# Fitting a nanobody to ErpA

The surface this nanobody covers on the iron-sulfur cluster insertion protein ErpA is made of several beta strands, one side of a helix and nearby loops. It offers hydrophobic side chains to pack against and exposed backbone for hydrogen bonds. Nothing here is measured in a lab: both the structures and the effects of substitutions are computed.

Target sequence: MASIINITDAAAKQIKTILESEYDKKALRISIEGGGCSGFSYKFELESNKCEDDVVFEKNGSQIFIDKISLSYIANSEIDFVDTLLSKSFQIRNPNAISSCGCGTSFSM

Starting nanobody: QVQLVESGGGLVQPGGSLRLSCAASGFGFEYYNMNWVRQPPGKGLEWVSDINAFGTRATYADSVEGRFTIIRDNDKKMVYLQMTSLKTEDTAVYYCARGSVGGGPYRNPSYLSYEGQGTQVTVSS

Predicted starting complex, target first:
């Protein structure tokens, strides 16, 4: 079925801040790569252009691009940004994951 | 325009020390995890170390742990690799590479972004 990605206000704010720091970047790209401590890794990068296979999610004017293959791995996830004394990172709360790395950048299914 | 300029390499004897530098410009340096990756002669890229955006967490490949230290200075937009107790197998071209923006470490060199020409480290008698 159609995948839902929930973007928190904190994540949207951080995306806007990061995009303002780079020339000609329009969105945060989230993709899934093989490898990592749990078998899959989330990849976060800034992107200038939407690709044909991308699905676009938007919150408060901030955009996330996720290609359709990657989206199947993170369907119904929440994208958050955690800002503590020990950590400043995007966190993906993925209901499809059986386990995740302690840093939140890897998961298994 | 994004730039990463590596420097500080050279010829050193086994047991010696070197400090590599990486000067960054043209991007939001303080939001990126940063990495050192090396390419030994005739071999592929080998991940060496990373440091998170805040500089509060660093990790190392098993082969260099205890001997190498990664450091960053966000005010100066610099990354350093302090190498001690160098061995002949540390001979390689060393690259500074961008990792995740706002995420955790990427230890696979193919997930990293390279902009510089690297700096040669040669450990030989």
């Amino acid at each position: 079925m159609a995948s839902i990605i929930n973007i928190t206000d904190a994540a949207a704010k951080q995306i806007k801040t990061i995009l303002e720091s780079e020339y000609d970047k329009k969105a945060l790209r989230i993709s899934i790569e093989g490898g990592g401590c749990s078998g899959f890794s989330y990849k976060f990068e800034l992107e200038s252009n939407k690709c044909e296979d991308d699905v676009v999610f938007e919150k408060n004017g901030s955009q996330i691009f996720i290609d359709k293959i990657s989206l199947s791995y993170i369907a119904n996830s929440e994208i958050d940004f955690v800002d503590t004394l020990l950590s400043k990172s995007f966190q993906i709360r993925n209901p499809n994951a059986i386990s995740s790395c302690g840093c939140g950048t890897s998961f298994s299914m | 325009q994004v730039q990463l300029v590596e420097s500080g390499g050279g010829l050193v004897q086994p047991g010696g020390s070197l400090r590599l530098s990486c000067a960054a410009s043209g991007f939001g340096f303080e939001y990126y995890n940063m990495n050192w990756v090396r390419q030994p002669p005739g071999k592929g890229l080998e991940w060496v170390s990373d440091i998170n955006a805040f500089g509060t967490r660093a990790t190392y490949a098993d082969s260099v742990e205890g001997r190498f230290t990664i450091i960053r200075d966000n005010d100066k937009k610099m990354v350093y690799l302090q190498m001690t107790s160098l061995k002949t197998e540390d001979t390689a071209v060393y690259y500074c590479a961008r990792g995740s923006v706002g995420g955790g470490p990427y230890r696979n060199p193919s997930y990293l972004s390279y902009e510089g020409q690297g700096t040669q480290v040669t450990v030989s008698s």

Residues are numbered sequentially along each chain, without an antibody numbering scheme. Of the binder's three recognition loops, CDR1 starts against the target's helix, and CDR2 meets target Lys88. In CDR3, binder Val101 and Gly102 pair their backbones with target Phe44 and Phe90, respectively. Each round alters the working design, meaning the best so far, and is compared with it.

## CDR2 and CDR3 along the strands

Q: Round 1 makes S100L in the binder's CDR3. What does leucine do here?

A: It is expected to hurt, so serine stays. Binder Ser100 only grazes target Phe44, and with leucine the nanobody cannot be placed reliably. Leucine's shape may fit poorly beside the strand, though no contacts are available to confirm that.

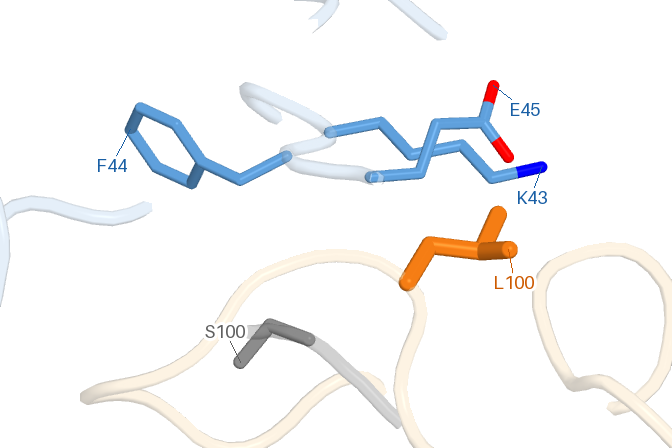
S100L is laid onto the earlier design's pose, with the old side chain gray, the new one orange and target Lys43, Phe44 and Glu45 blue. Here and below, any dashes link polar atoms that lie close in one sampled model; some don't hold up in repeat predictions, and the text doesn't count them.

Q: How does F54E, in the binder's CDR2, fare in round 2?

A: It is predicted to strengthen binding and joins the working design. Phenylalanine rested against target Lys88, whereas glutamate touches both Ser87 and Lys88 and hydrogen-bonds to the Lys88 backbone. This edge of the site seems to reward a polar partner. Binder Thr56 and Ser100 also gain hydrogen bonds to the backbones of target Leu86 and Phe44, respectively, while binder Tyr106 loses its bond to Phe44.

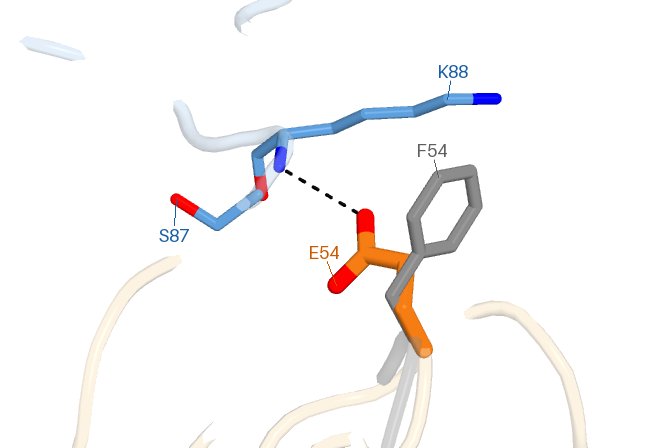
F54E is shown beside target Ser87 and Lys88.

Q: Round 3 tries S100I in the binder. What comes of isoleucine?

A: It is predicted to be tolerated, with no gain, and is not kept. Serine's hydrogen bond to the target Phe44 backbone gives way to packing against Phe44, Glu45, Leu46 and Phe90. The nanobody shifts and rearranges its CDR1 contacts, so gains and losses may cancel.

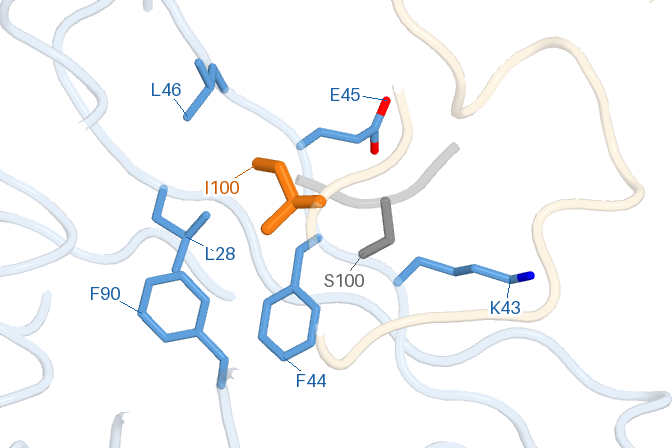
S100I appears among target Phe44, Glu45, Leu46 and Phe90.

Q: What happens in round 4, when V101Y places a ring in the binder's CDR3?

A: The variant is far less likely to bind, by the model, and is dropped. Besides pairing with the target's backbone, valine nestles among target Ile18, Phe44, Glu45 and Leu46. Tyrosine yields no dependable complex, probably because its ring is too large for that space.

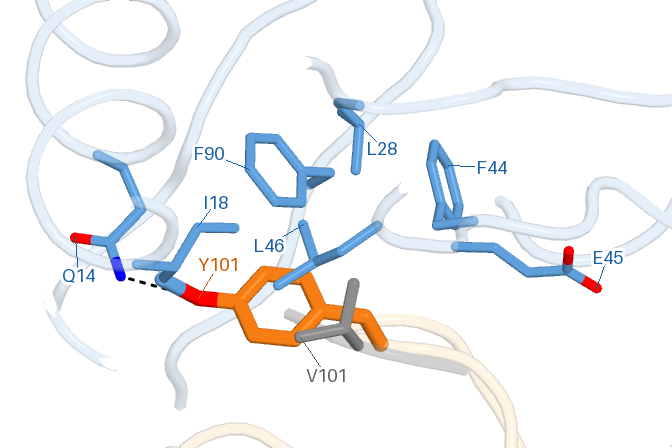
V101Y is drawn with target Ile18, Phe44, Glu45 and Leu46.

## The helix and the neighboring strands

Q: Round 5 brings G28E to the binder's CDR1. What is the effect?

A: It is predicted to be very damaging, and glycine remains. Gly28 lightly brushes target Ser21 and Glu22, while the variant has no trustworthy placement. Repulsion from Glu22 or a changed loop shape could be responsible.

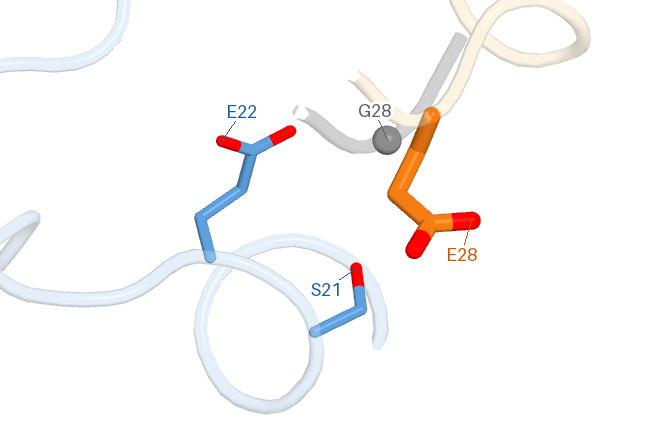
G28E is shown near target Ser21 and Glu22.

Q: How does the binder's CDR3 respond to G103R in round 6?

A: The variant scores far below the working design and is set aside. Gly103 sits just within reach of target Phe44, Ser89 and Phe90. With arginine, no convincing arrangement emerges, which suggests little room for a long, charged side chain.

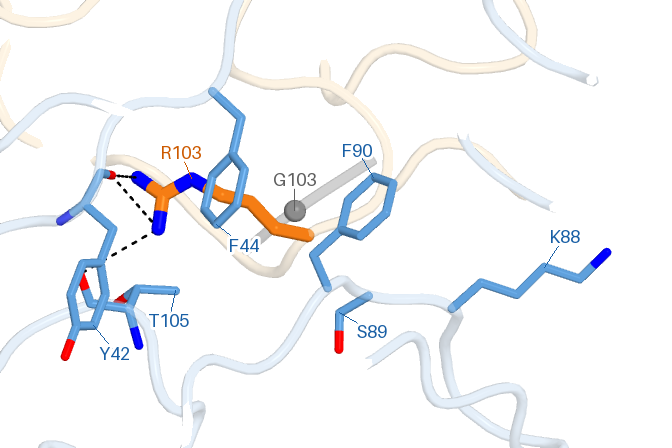
G103R appears with target Phe44, Ser89 and Phe90.

Q: Round 7 combines E54T and S100W in the binder. What does the pair do?

A: It is expected to hurt badly, and neither substitution is kept. Glu54 and Ser100 had hydrogen-bonded to the backbones of target Lys88 and Phe44, and now the whole docking is uncertain. Tryptophan's bulk is a plausible cause, but this round cannot separate the two changes.

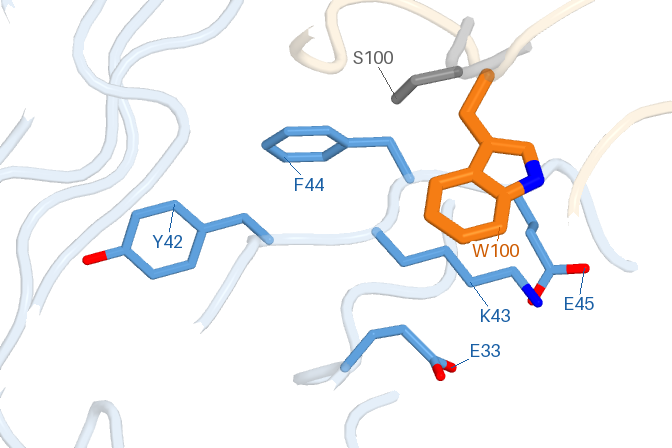
S100W is drawn beside target Tyr42, Lys43, Phe44 and Glu45.

Q: What follows from G28I, a hydrophobic substitution in the binder's CDR1, in round 8?

A: It is predicted to weaken binding greatly, so glycine stays. Its faint contact with target Ser21 and Glu22 gives way to an unresolved placement. Isoleucine is uncharged, so repulsion cannot explain this result; its branched shape may suit the loop poorly.

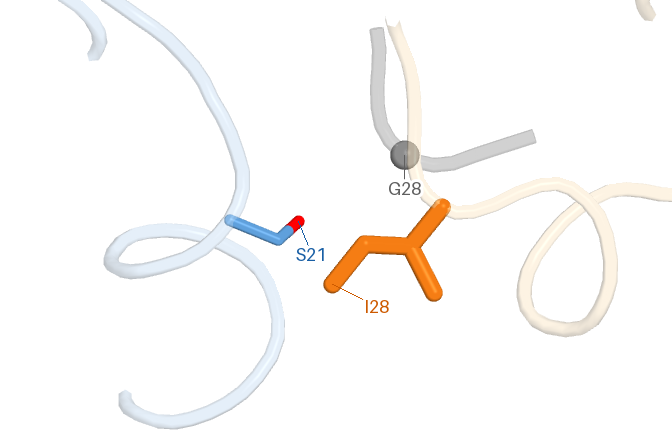
G28I is shown next to target Ser21.

Q: Round 9 makes G102F in the binder's CDR3. How does a ring compare with glycine?

A: It is predicted to be advantageous and is carried forward. Phe102 retains the backbone pairing with target Phe90 and adds packing against Ile18, Phe81, Lys88, Ser89 and Phe90. It appears to fill a largely hydrophobic hollow between helix and strands. Nearby, binder Tyr31 trades packing on target Thr17 and Ser21 for a hydrogen bond to Ser21, and binder Phe27 leaves target Glu22.

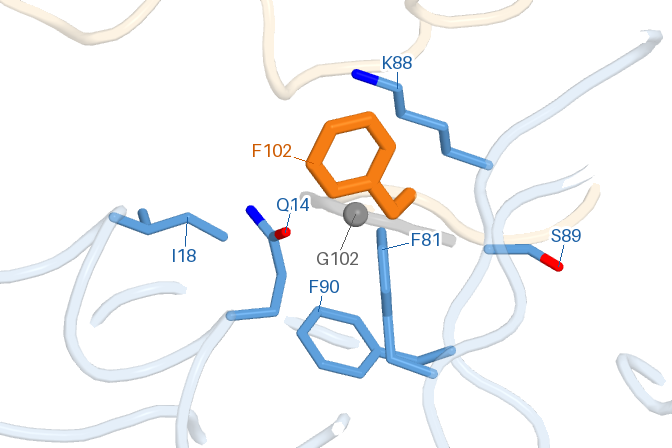
G102F appears among target Ile18, Phe81, Lys88, Ser89 and Phe90.

## Around target Leu86 and Ser21

Q: What does R57I, in the binder's CDR2, do in round 10?

A: The variant scores above the working design and replaces it. Arginine only skimmed target Leu86 and Ser87, and isoleucine has no lasting contact with the target. The contacts do not explain the gain.

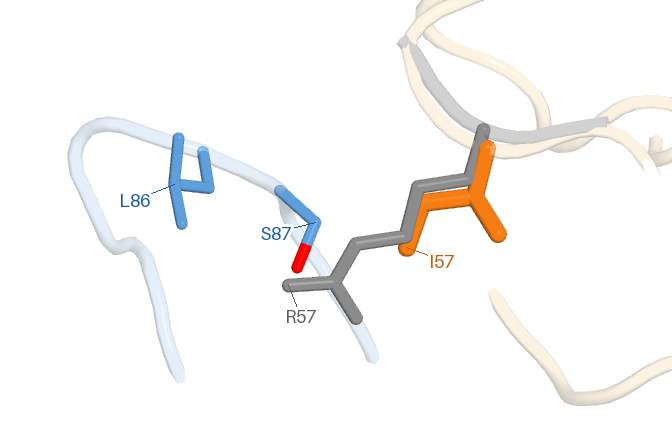
R57I is drawn with target Leu86 and Ser87.

Q: Round 11 pairs G28R with E54Y in the binder. How do they fare?

A: Together they are predicted to weaken binding, and both are dropped. The Gly28 backbone had by now formed a hydrogen bond to target Glu22; arginine bonds to Ser21 instead. Tyr54 lies against target Leu86, Ser87 and Lys88 but lacks glutamate's bond to the Lys88 backbone. Binder Thr56 gains packing on Leu86, apparently too little to compensate, and neither substitution can be blamed alone.

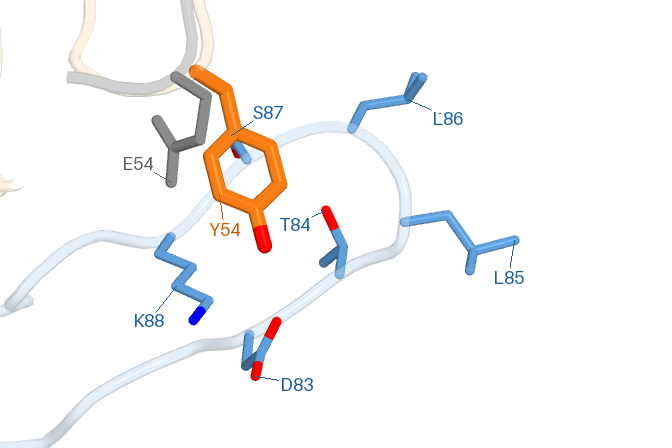
E54Y is shown beside target Leu86, Ser87 and Lys88.

## CDR3 around target Lys43 and Glu33

Q: In round 12, Y106I removes a ring and a hydroxyl from the binder. What is the result?

A: The nanobody is more likely to bind, by the model, and Ile106 is kept. Tyrosine covered target Ser41, Tyr42 and Lys43 and hydrogen-bonded to the backbones of the latter two. Isoleucine touches only Lys43, which binder Ser100 now also contacts. The loop may settle more comfortably, but the contacts alone do not account for the improvement.

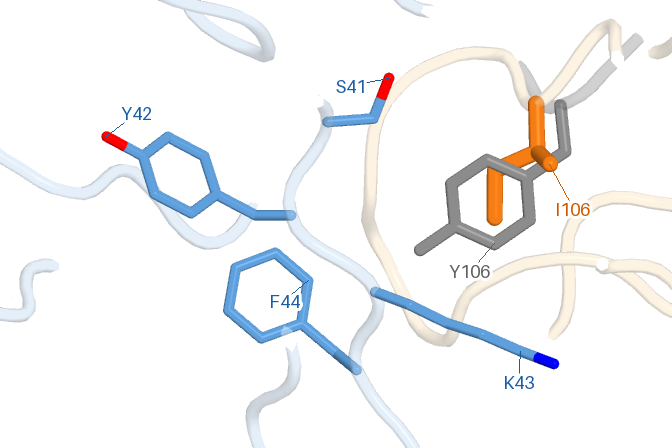
Y106I appears with target Ser41, Tyr42, Lys43 and Phe44.

Q: Round 13 introduces S100E and N108S into the binder's CDR3. What happens?

A: The pair is predicted to be highly damaging and is discarded. Glu100 keeps serine's contacts with target Lys43 and the Phe44 backbone, while Ser108 loses asparagine's slight touch on target Gly34. Other losses are more telling: binder Val101 stops packing against Phe44, and binder Ile106 and Tyr111 lose their hold on Lys43. Either substitution, or both, may distort the loop.

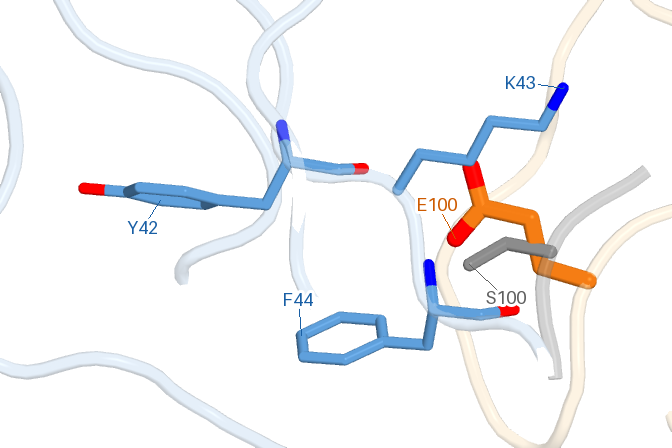
S100E is drawn beside target Tyr42, Lys43 and Phe44.

Q: How does the binder take Y111N in round 14?

A: It scores about level with the working design, which keeps tyrosine. The ring lay against target Glu33 and Gly34; asparagine still touches Glu33 and hydrogen-bonds to the Gly34 backbone. Both residues bond to target Lys43 through their own backbone, which may make the side chain less important.

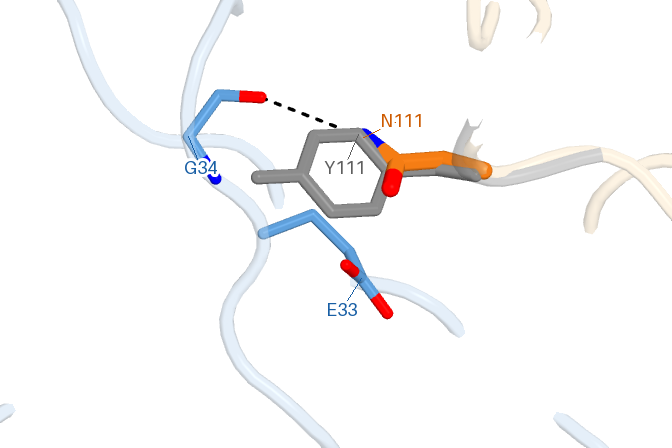
Y111N is shown with target Glu33 and Gly34.

## The central hollow and the rim

Q: Round 15 makes F102L and Y111R in the binder. What is their joint effect?

A: They are expected to make little difference and are not adopted. Leu102 keeps the backbone pairing with target Phe90 and touches Gln14, Phe81 and Phe90, but gives up Ile18, Lys88 and Ser89. Arg111 loses tyrosine's packing on target Gly34 and forms a salt bridge with Glu33. Binder Tyr31 also loses its bond to target Ser21, and binder Ser100 its packing on target Lys43. The new charge pair may offset these losses.

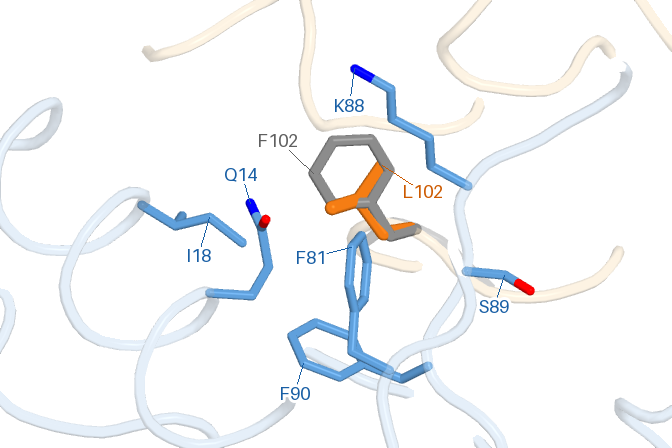
F102L appears among target Gln14, Ile18, Phe81 and Phe90.

Q: What do the binder substitutions E54Y and S100N do in round 16?

A: They are predicted to be tolerated without benefit, so the working design stands. Tyr54 exchanges the hydrogen bond to the target Lys88 backbone for broader packing, from Leu85 to Lys88. Asn100 preserves serine's contacts with target Lys43 and Phe44 and adds a bond to the Tyr42 backbone. Each change could be neutral, or they could cancel.

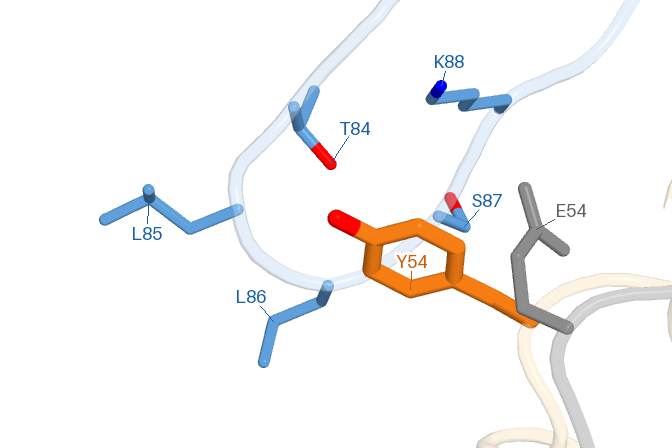
E54Y is drawn with target Leu85, Leu86, Ser87 and Lys88.

Q: Round 17 combines G28H and E54T in the binder. How does this variant compare?

A: The pair is expected to help, and both enter the working design. His28 hydrogen-bonds to the backbone of target Ser21, replacing glycine's backbone bond to Glu22. Thr54 still touches target Ser87 and Lys88, but bonds to the backbone of Leu86 instead of Lys88. Binder Ser100 loses its packing on target Lys43. The new hydrogen bonds may have better geometry, though the credit cannot be divided between the substitutions.

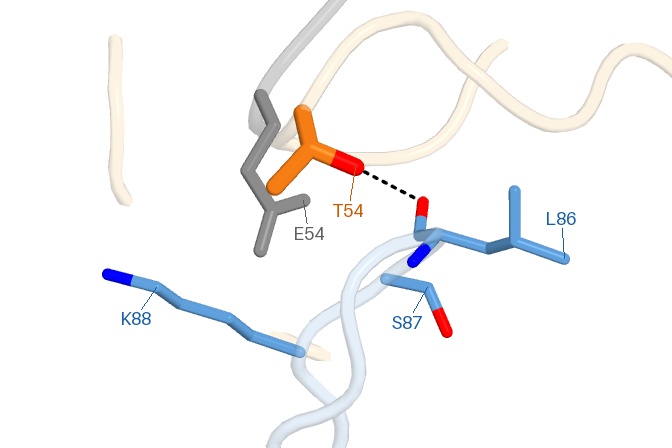
E54T is shown beside target Leu86, Ser87 and Lys88.

## The whole interface

The best design is the one from round 17, which differs from the start by G28H, F54T, R57I, G102F and Y106I. It scores far above the starting nanobody, and its interface is predicted with confidence.

Final nanobody: QVQLVESGGGLVQPGGSLRLSCAASGFHFEYYNMNWVRQPPGKGLEWVSDINATGTIATYADSVEGRFTIIRDNDKKMVYLQMTSLKTEDTAVYYCARGSVFGGPIRNPSYLSYEGQGTQVTVSS

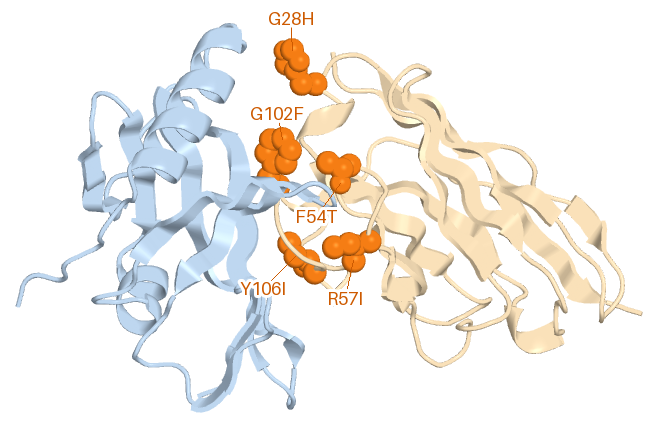
The final complex shows the target in pale blue and the binder in pale orange, with side chains that differ from the start as orange spheres.

The predictions favor a CDR3 that pairs its backbone with target Phe44 and Phe90 and carries hydrophobic side chains sized to their spaces. That means compact valine at binder position 101, phenylalanine at 102 reaching toward target Ile18 and Phe81, and isoleucine at 106 against target Lys43. Glycine is best left at 103. Tyrosine at 101 and arginine at 103 are strongly disfavored.

At binder position 100, small, polar serine is enough to bond to the target's backbone. Isoleucine is tolerated, as is asparagine within a pair, whereas leucine and the pairs containing tryptophan or glutamate are best avoided. Position 111 is more forgiving, accepting tyrosine, asparagine or, within a pair, arginine.

Around the rim, the predictions favor hydrogen bonds: binder Thr54 and Thr56 to the target Leu86 backbone, and binder His28 and Tyr31 to target Ser21. Glutamate is preferred to phenylalanine at binder position 54, and isoleucine to arginine at 57, the latter for no clear structural reason. Position 28 needs care, since glutamate and isoleucine are predicted to be very damaging there, and histidine is supported only alongside Thr54.